# Reading a binder surface against L-ectoine synthase

A histidine gives this site its character. It belongs to L-ectoine synthase, the bacterial enzyme that makes the protective solute ectoine, and a small helical binder of 68 residues is built to cover it.

Target, L-ectoine synthase: MLVKSIEGLKGTDDEVKDEGFVSRRLILAHDDMHYSVHDTEISANNELHMWYKHHFETVLITEGSGEIEDLGSGKTHELKPGVMYALNEHDKHILRAGKDGLRMTCVFYPALVGPETHQEDGSYPLYNREGEILEN

Starting binder: GMTIYEIRVEERKQALRATDDEDEMLRLLAEMVALIDENPGPALTRAYAEAVDHYWDWRREQRRLAAQ

The two are predicted to dock like this:
């Protein structure tokens, strides 16, 4: 049984911060669940342009408000606590946090290995025996 | 019918499941990612994810054997 708390992850290597973005790693590839689970915060009025080509992502909004724009259809969907979306077609999208920011639980399959907050779409995870990303 | 990309990714998944060589597994995963980068789509990612599942299951078994 694996048990973690979001408070316990703060200030550790399992909390990755970038400009306007925080990801807290609850489950990663080395935890042997085949999927990864993250607690993610996006600061107020920030927007992220994303395209995950190597993973399926499901997101449940837990706090705040915002919107997600599906660049394939041109449709925009409102985000508020309890709203879920799944990027099951490798949807290019723009995620926009409102004035109160966004907090969400994210699930990736296959699992993310580590600090993917700095990776561009199209990067690929190669793993060694310790579950670390291998570089060229 | 399957596209050429779907065929190529599936072949690499099957090869990955058939080997015990970690370096070969990692090479096959890299080739599958490159095919996905050329032609992104859920069918390719699904096959890749199954290969990654096999790799992690294989890694877990290696850790178990090393602990004996």
């Amino acid at each position: 049984m694996l048990v973690k708390s979001i408070e316990g992850l703060k200030g550790t290597d399992d909390e990755v911060k970038d400009e306007g973005f925080v990801s807290r790693r609850l489950i990663l590839a080395h935890d042997d669940m085949h999927y990864s689970v993250h607690d993610t915060e996006i600061s107020a009025n920030n927007e992220l342009h994303m395209w995950y080509k190597h993973h399926f992502e499901t997101v449940l909004i837990t706090e705040g408000s915002g919107e997600i724009e599906d660049l394939g259809s041109g449709k925009t969907h409102e985000l508020k606590p309890g709203v879920m979306y799944a990027l099951n077609e490798h949807d290019k999208h723009i995620l926009r946090a409102g004035k109160d920011g966004l907090r969400m639980t994210c699930v990736f399959y296959p699992a993310l290995v580590g600090p993917e907050t700095h990776q561009e779409d199209g990067s690929y995870p190669l793993y060694n025996r310790e579950g670390e990303i291998l570089e060229n | 019918g399957m596209t050429i990309y779907e065929i190529r990714v599936e072949e690499r998944k099957q090869a990955l499941r058939a080997t015990d060589d970690e370096d070969e597994m990692l090479r096959l995963l890299a080739e599958m990612v490159a095919l996905i980068d050329e032609n992104p789509g859920p069918a390719l990612t699904r096959a890749y994810a199954e290969a990654v599942d096999h790799y992690w299951d294989w890694r877990r078994e290696q850790r178990r054997l090393a602990a004996q």

The histidine is H54 of the target. In the starting model, four binder residues meet it: V33, I36 and D37 on helix 2, and T45 on helix 3. Around it the target offers a mixed surface: K53, H34 and H90 are polar, W51, F56, Y109 and P110 are greasier, and D32 adds a negative charge at one edge. Binder helix 3 runs across much of this, from P42 near F56 to R63, which forms a salt bridge with D32.

The structures and the verdicts below are all computed predictions of interface quality; no experiment stands behind them. Each variant is compared with the parent, the best design so far, and replaces it only if predicted to be better. Mutations are always in the binder.

## Variant 1

Would V33H/D37V/T45S/A49N make the binder better?

Result: Probably not; it looks much worse, and the parent stays. In the parent, V33 rests on the target's H54, D37 pairs with K53 and hydrogen-bonds to H54, T45 contacts H54, H55, F56 and H90, and A49 sits against Y109 and P110. The variant yields no dependable model, so its new contacts are unknown. Losing D37's negative charge beside K53 is a likely cost, though four changes came together.

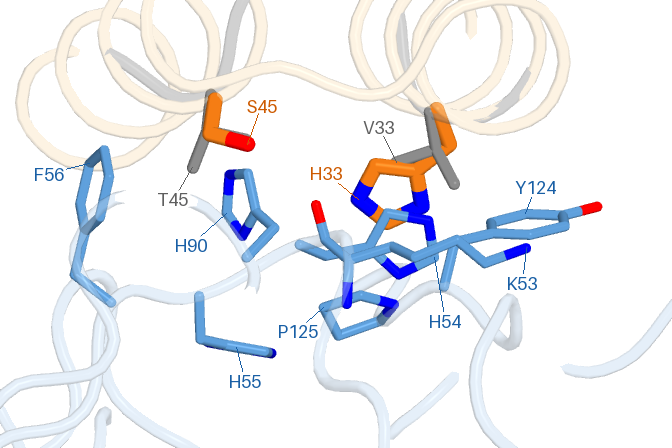
Binder mutations V33H and T45S, gray to orange, laid onto the earlier design's pose, with target residues including K53, H54 and H90 in blue. In every panel, a dashed line is a polar contact in that particular model; the description keeps to bonds found in a majority of the models.

## Variant 2

Will the target be bound less tightly after R17E/R46Y/A49M/W56Y?

Result: Yes, much less tightly, by prediction. R17 on helix 1 has no steady contact in the parent, and R46 only grazes the target's F56. A49 lies against Y109 and P110, and W56 covers A29. No reliable pose emerges for the variant. Methionine is much bulkier than alanine and may crowd the spot at 49, but nothing here separates it from the other three mutations.

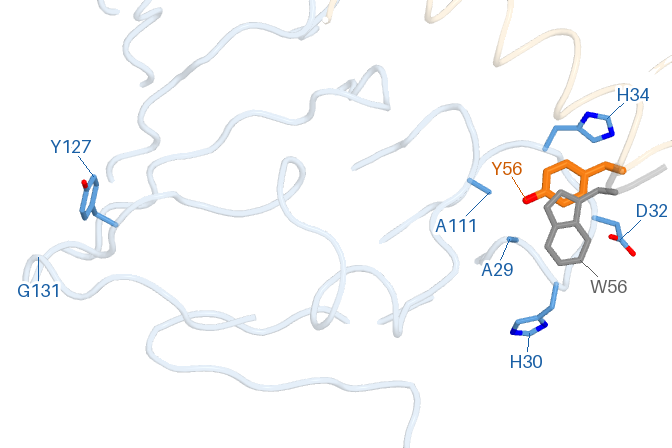
Binder mutation W56Y, with target residues including A29, D32 and H34.

## Variant 3

Is it true that L26N/P42Y/Y48R/R63E would leave binding to the target unaffected?

Result: No, predicted binding would drop. The binder shifts on the target. N26 now grazes L134, where L26 had no steady contact, and Y42 still covers F56. R48 trades Y48's packing on P110 for a hydrogen bond to the backbone of H54 and contact with L126. E63 loses the salt bridge to D32, probably because two negative charges repel; nearby R60 picks that bridge up. T45 lets go of H55.

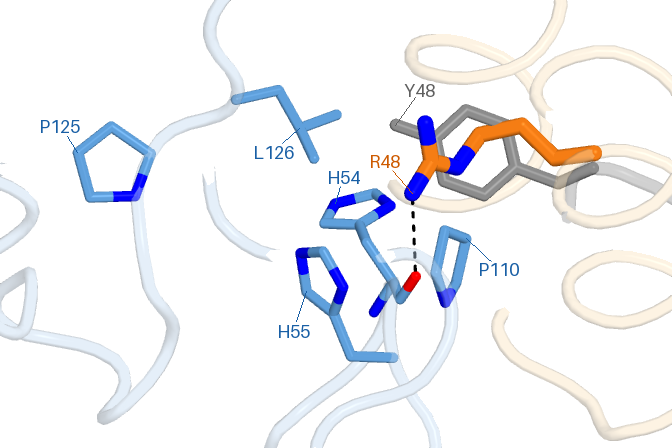
Binder mutation Y48R, with target residues including H54, P110 and L126.

## Variant 4

Would V33F/G41Y/T45E/R46V make the binder better?

Result: Probably not; it looks much worse. Before the change, V33 packs on the target's H54, G41 in the loop brushes H90, R46 brushes F56, and T45 both packs among H54, H55, F56 and H90 and hydrogen-bonds to H90 and to the backbone of K53. Afterwards no pose can be trusted. Three of the four replacements are larger, so crowding is a plausible cause, but an unproven one.

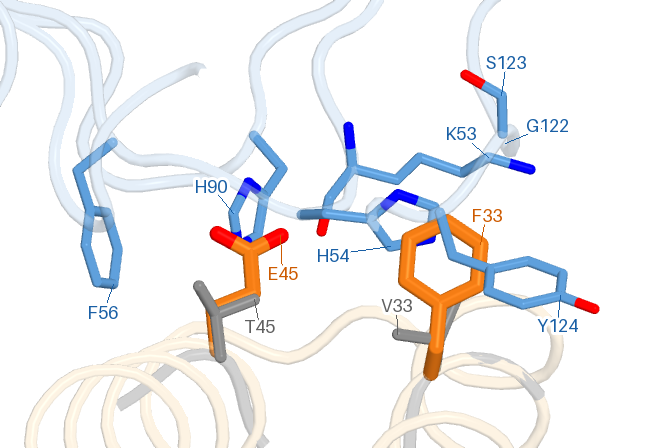
Binder mutations V33F and T45E laid onto the earlier design's pose, with target residues including H54, F56 and H90.

## Variant 5

Will the target be bound less tightly after E22K/A30V/Y55A/R60Y?

Result: Yes, much less tightly, according to the model. Only R60 has a steady contact in the parent, lying against the target's D32; E22, A30 and Y55 have none. The variant gives no dependable pose. Tyrosine at 60 removes a positive charge beside an acid, which may hurt, but the contacts alone do not explain so large a fall.

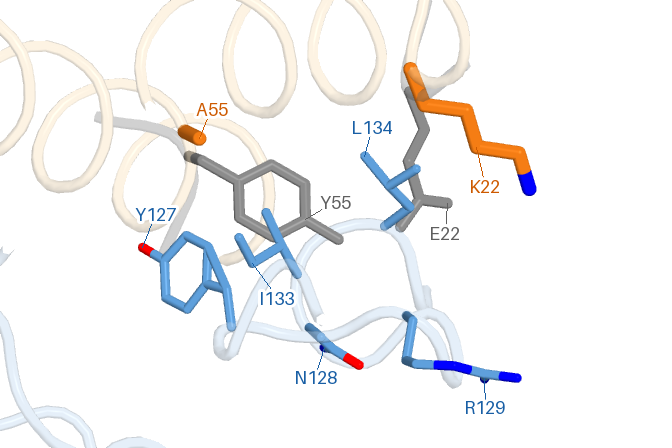
Binder mutations E22K and Y55A, with target residues including Y127, R129 and L134.

## Variant 6

Is it true that L26Y/Y48H/D53H would leave binding to the target unaffected?

Result: No, predicted binding would drop sharply. In the parent, Y48 packs on the target's P110, while D53 touches H34 and Y109 and hydrogen-bonds to Y109; L26 has no steady contact. The variant's pose is too uncertain to read. Histidine at 53 gives up an acid that faces H34 and Y109, a probable loss, though its share cannot be isolated.

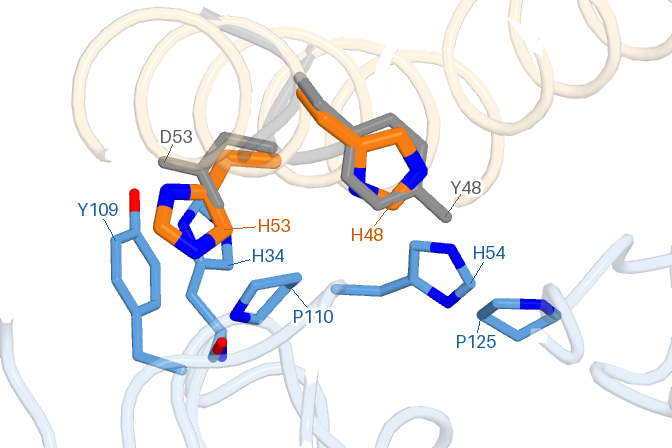
Binder mutations Y48H and D53H laid onto the earlier design's pose, with target residues including H34, Y109 and P110.

## Variant 7

Would E22D/V33L/V52I make the binder better?

Result: Probably not; it looks worse. Position 22 makes no steady contact either way. L33 leaves the target's H54 for L126 and L134, and I52 only skims P110 and L134, where V52 had packed on P110. The pose shifts: I36 loses K53 and H54, and T45 loses its hydrogen bond to the backbone of K53. New contacts from Y48 to L126, W56 to R129 and R59 to E130 do not seem to compensate. Leucine's extra bulk may favor the shift.

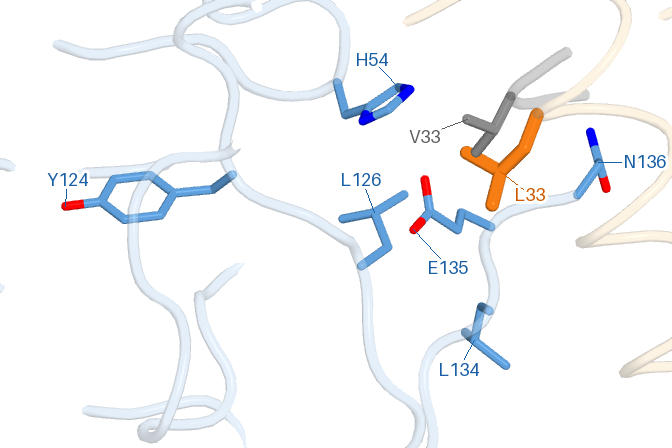
Binder mutation V33L, with target residues including H54, L126 and L134.

## Variant 8

Will the target be bound less tightly after V33I/T45S/R59L?

Result: Yes, less tightly, as predicted. I33 still packs on the target's H54, and position 59 has no steady contact before or after. S45 keeps H90 but loses H54, H55, F56 and the hydrogen bond to the backbone of K53. Serine is smaller than threonine, which probably explains the thinner packing. The pose also moves, and Y48 comes away from P110.

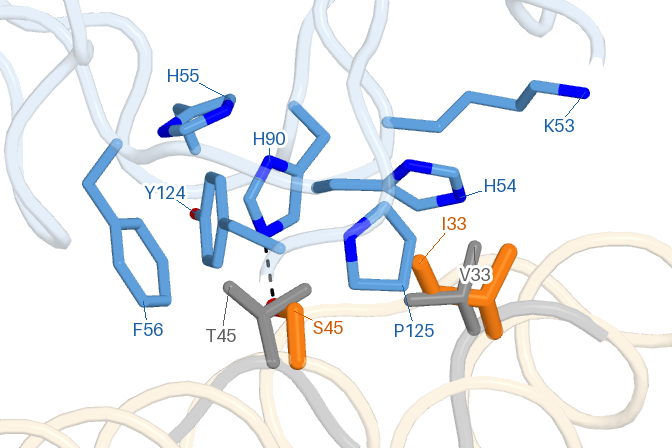
Binder mutations V33I and T45S, with target residues including K53, H54 and H90.

## Variant 9

Is it true that R46W/R59E would leave binding to the target unaffected?

Result: No, predicted binding would rise, and both mutations carry forward. R46 had only grazed the target's F56; W46 packs on F56 and Y109, a likely match of aromatic with aromatic. E59 gains a salt bridge with R129 but sits close to D32, which is also negative. T45 loses its packing on H54 and H55. The two changes arrived together, so neither earns sole credit.

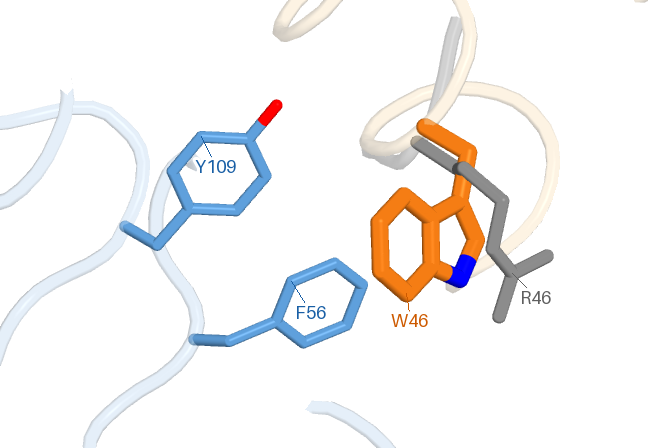
Binder mutation R46W, with target residues F56 and Y109.

## Variant 10

Would V33I/P40Y/P42K/Y48V make the binder better?

Result: Probably not; it looks much worse. In the new parent, V33 packs on the target's H54, P40 on W51 and K53, P42 on F56 and E89, and Y48 on P110 and L126. No trustworthy pose survives the mutations. Valine at 48 is smaller and lacks tyrosine's ring, so it probably covers P110 and L126 less well, but all four positions touch the target and any could matter.

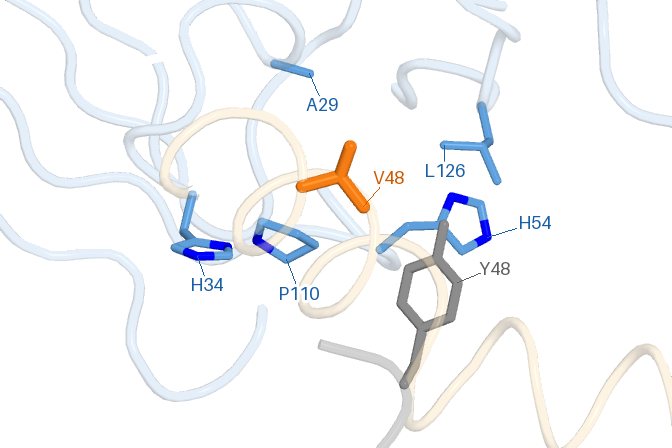
Binder mutation Y48V laid onto the earlier design's pose, with target residues including H54, P110 and L126.

## Variant 11

Will the target be bound less tightly after L29N/D37F?

Result: Yes, much less tightly, in the prediction. L29 only skims the target's L126, whereas D37 holds a salt bridge with K53 and a hydrogen bond to H54. The variant's pose is unreliable. Phenylalanine can supply neither charge nor hydrogen bond at 37, which is the likelier source of the loss, though L29N changed too.

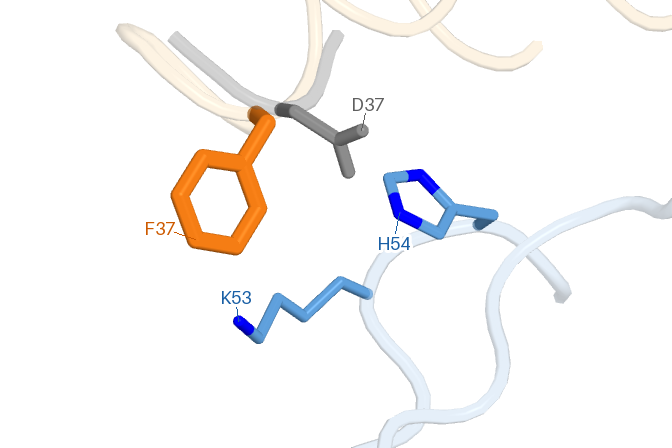
Binder mutation D37F, with target residues K53 and H54.

## Variant 12

Is it true that L26R/P40V/E59R would leave binding to the target unaffected?

Result: No, predicted binding would rise, and all three mutations carry forward. R26 still packs on the target's L134. V40 keeps W51 and K53 and adds H90. R59 restores the starting residue, giving up the salt bridge with R129 and making no steady contact. Removing an acid from beside D32 may relieve repulsion, but the gain belongs to the set.

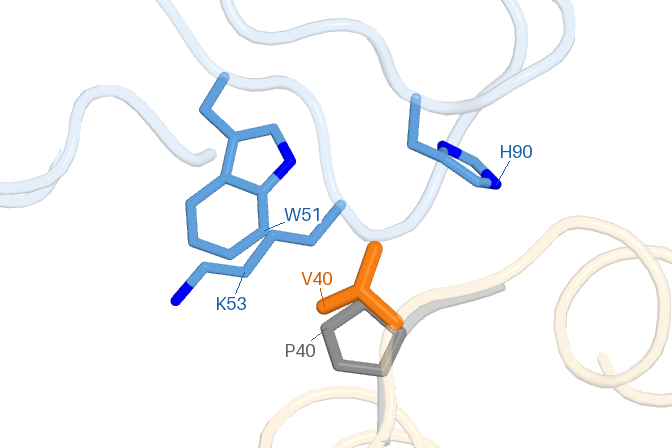
Binder mutation P40V, with target residues W51, K53 and H90.

## Variant 13

Would I36W/D37N/Y48W/D53A make the binder better?

Result: Probably not; it looks much worse. The parent's I36 packs on the target's K53 and H54, D37 hydrogen-bonds to H54, Y48 packs on P110, and D53 contacts H34 and Y109 with a hydrogen bond to Y109. The variant has no dependable pose. Alanine at 53 cannot make that side-chain hydrogen bond, a probable part of the loss among four changes.

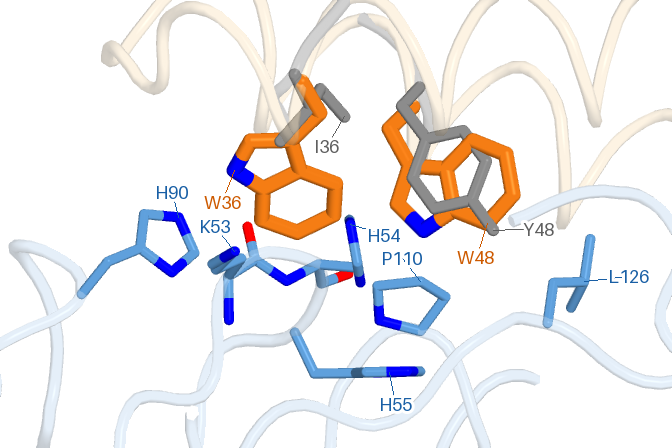
Binder mutations I36W and Y48W laid onto the earlier design's pose, with target residues including K53, H54 and P110.

## Variant 14

Will the target be bound less tightly after Y48L/A49V?

Result: Yes, much less tightly, by computation. These neighbors on helix 3 both meet the target's P110, and A49 also meets Y109. No clear pose remains once they change. Valine is bulkier than alanine and leucine lacks tyrosine's ring, so either could spoil the fit; the pair does not say which.

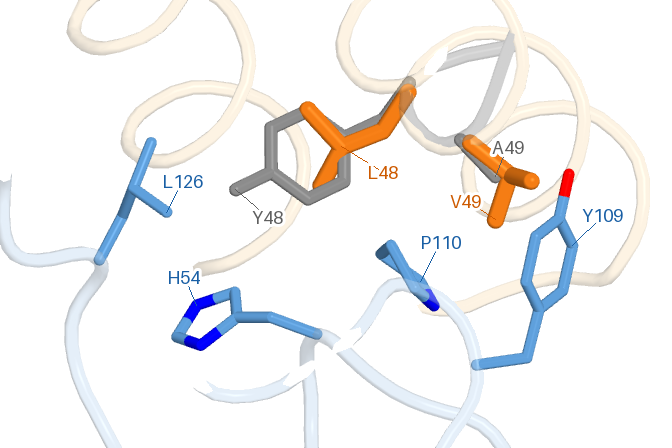
Binder mutations Y48L and A49V laid onto the earlier design's pose, with target residues including Y109, P110 and L126.

## Variant 15

Is it true that W56Y/R60K would leave binding to the target unaffected?

Result: Yes, essentially unaffected in the prediction, so the parent stays. Y56 still covers the target's A29, and K60 still lies against D32. T45 regains H55. Each swap preserves the main character of the side chain, aromatic at 56 and positive at 60, which probably explains the small effect.

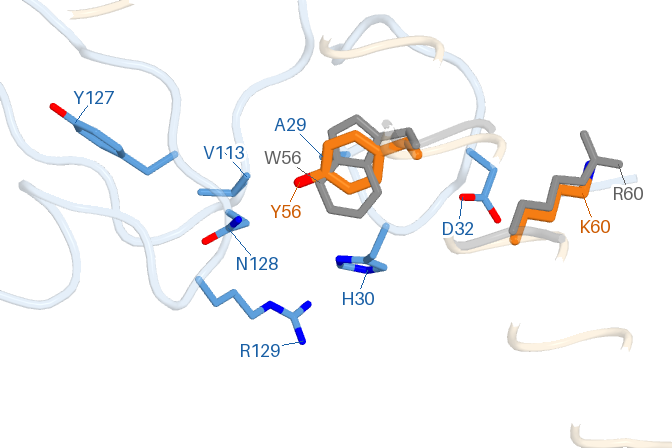
Binder mutations W56Y and R60K, with target residues including A29 and D32.

## Variant 16

Would R26W/V40L/T45A/R63K make the binder better?

Result: Probably not; it looks much worse. In the parent, R26 packs on the target's L134, V40 on W51, K53 and H90, T45 packs on F56 and H90 and hydrogen-bonds to H90, and R63 bridges to D32. The variant cannot be placed with confidence. Alanine at 45 cannot make a side-chain hydrogen bond, a likely cost, while K63 at least keeps its charge.

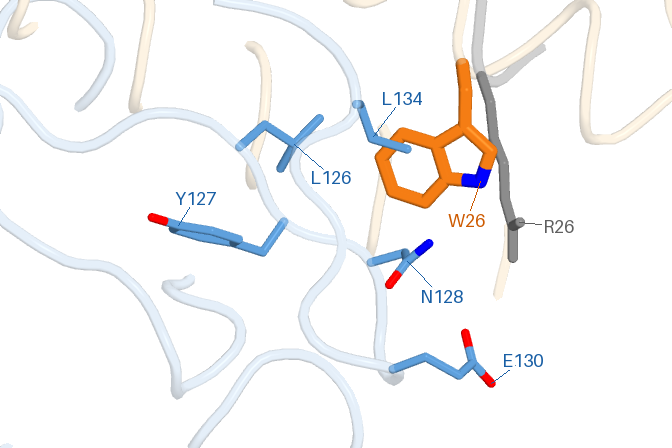
Binder mutation R26W laid onto the earlier design's pose, with target residues including L126, E130 and L134.

## Variant 17

Will the target be bound less tightly after A30R/D57E/R59Q/R60K?

Result: Yes, less tightly, as modelled. R30 reaches the target's E135, where A30 had only brushed L134. E57 packs on H34 but loses D57's hydrogen bond to it. Q59 merely brushes R129, K60 now only skims D32, and R63 loses its salt bridge with D32. T45 regains H55. The weakened hold on D32 probably outweighs the new contact at E135.

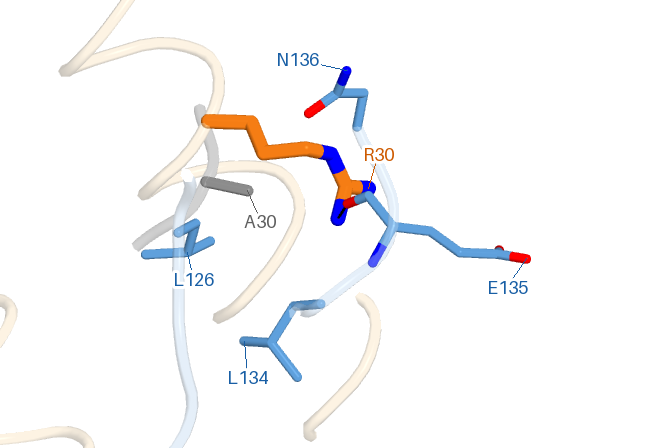
Binder mutation A30R, with target residues including L134 and E135.

## Variant 18

Is it true that G1Q/R17L/L29V/W56Y would leave binding to the target unaffected?

Result: No, predicted binding would rise, and all four mutations carry forward. Positions 1 and 17 make no steady contact before or after. V29 packs on the target's L134 instead of skimming L126. Y56 keeps A29, adds L134 and E135, and hydrogen-bonds to the backbone of E135, something tyrosine's hydroxyl plausibly allows. Elsewhere R26 hydrogen-bonds to N136, V33 reaches I133 and Y48 reaches H54. Credit stays shared.

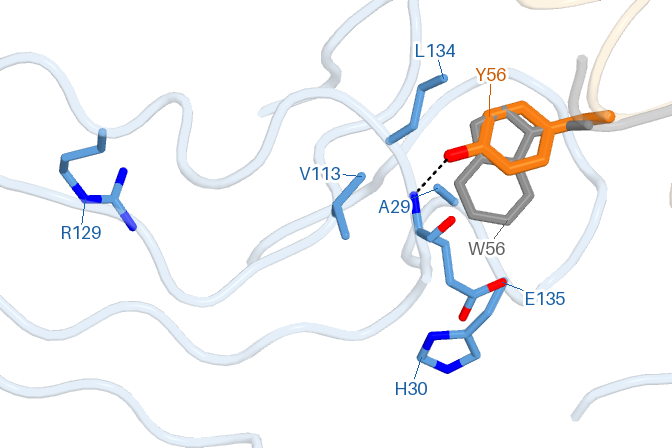
Binder mutation W56Y, with target residues including A29, L134 and E135.

## Variant 19

Would R59Q/R63I make the binder better?

Result: Probably not; it looks much worse. In this parent, R59 bridges to the target's E135 and hydrogen-bonds to the backbone of E135 and N136, while R63 bridges to D32. Q59 and I63 make no steady contact. R60 takes over the bridge to D32, but R26 loses L134, E135 and N136. Removing two positive charges near acids is the likely cause.

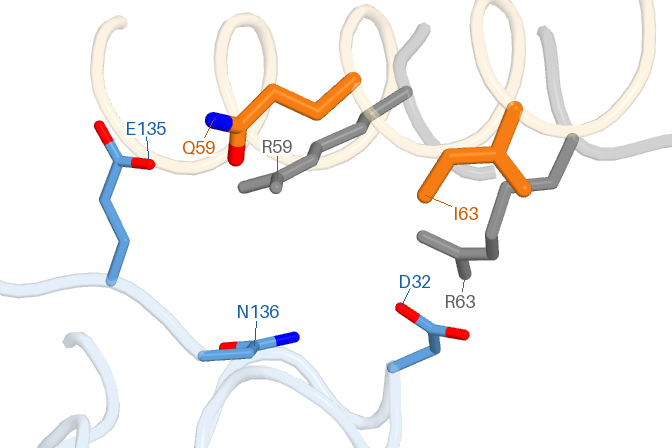
Binder mutations R59Q and R63I, with target residues D32, E135 and N136.

## The best design

The parent from variant 18 remains the overall best and is predicted to be far better than the start. It carries G1Q, R17L, L26R, L29V, P40V, R46W and W56Y.

Final binder: QMTIYEIRVEERKQALLATDDEDEMRRLVAEMVALIDENVGPALTWAYAEAVDHYYDWRREQRRLAAQ

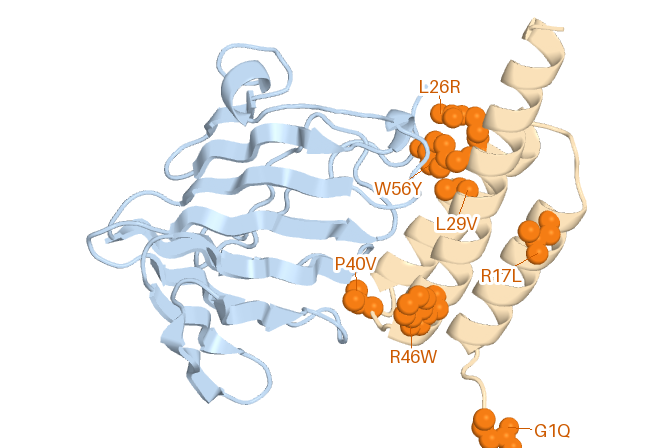
The whole final complex, target pale blue and binder pale orange, with the side chains that differ from the start as orange spheres.

## What this target wants from a binder

The predictions favor a compact, polar-edged helix 2 over H54. V33 is best left as valine: histidine, phenylalanine, leucine and isoleucine all appeared in weaker variants, though always with other changes. D37 is worth keeping as an acid near K53 and H54, since valine, phenylalanine and asparagine all came with large losses.

At the center, T45 suits H90 by being small and able to hydrogen-bond; serine, glutamate and alanine never accompanied a gain. A49 should probably stay small beside Y109 and P110, Y48 should stay tyrosine, and D53 should keep its acid for H34 and Y109. Tryptophan at 46, facing F56 and Y109, and valine at 40, near W51, K53 and H90, both arrived with gains, but in company.

At the far end, the target's acids D32 and E135 favor positive charge. Arginine at 63 looks valuable and acid there looks unwise; lysine at 60 was tolerated once. Arginine at 59 serves the final pose, although glutamate there came with an earlier gain. Tyrosine at 56 can serve as well as tryptophan or better, depending on its surroundings.

Above all, the predictions advise against changing several contact residues at once: most such variants lost their pose, and their causes cannot be untangled.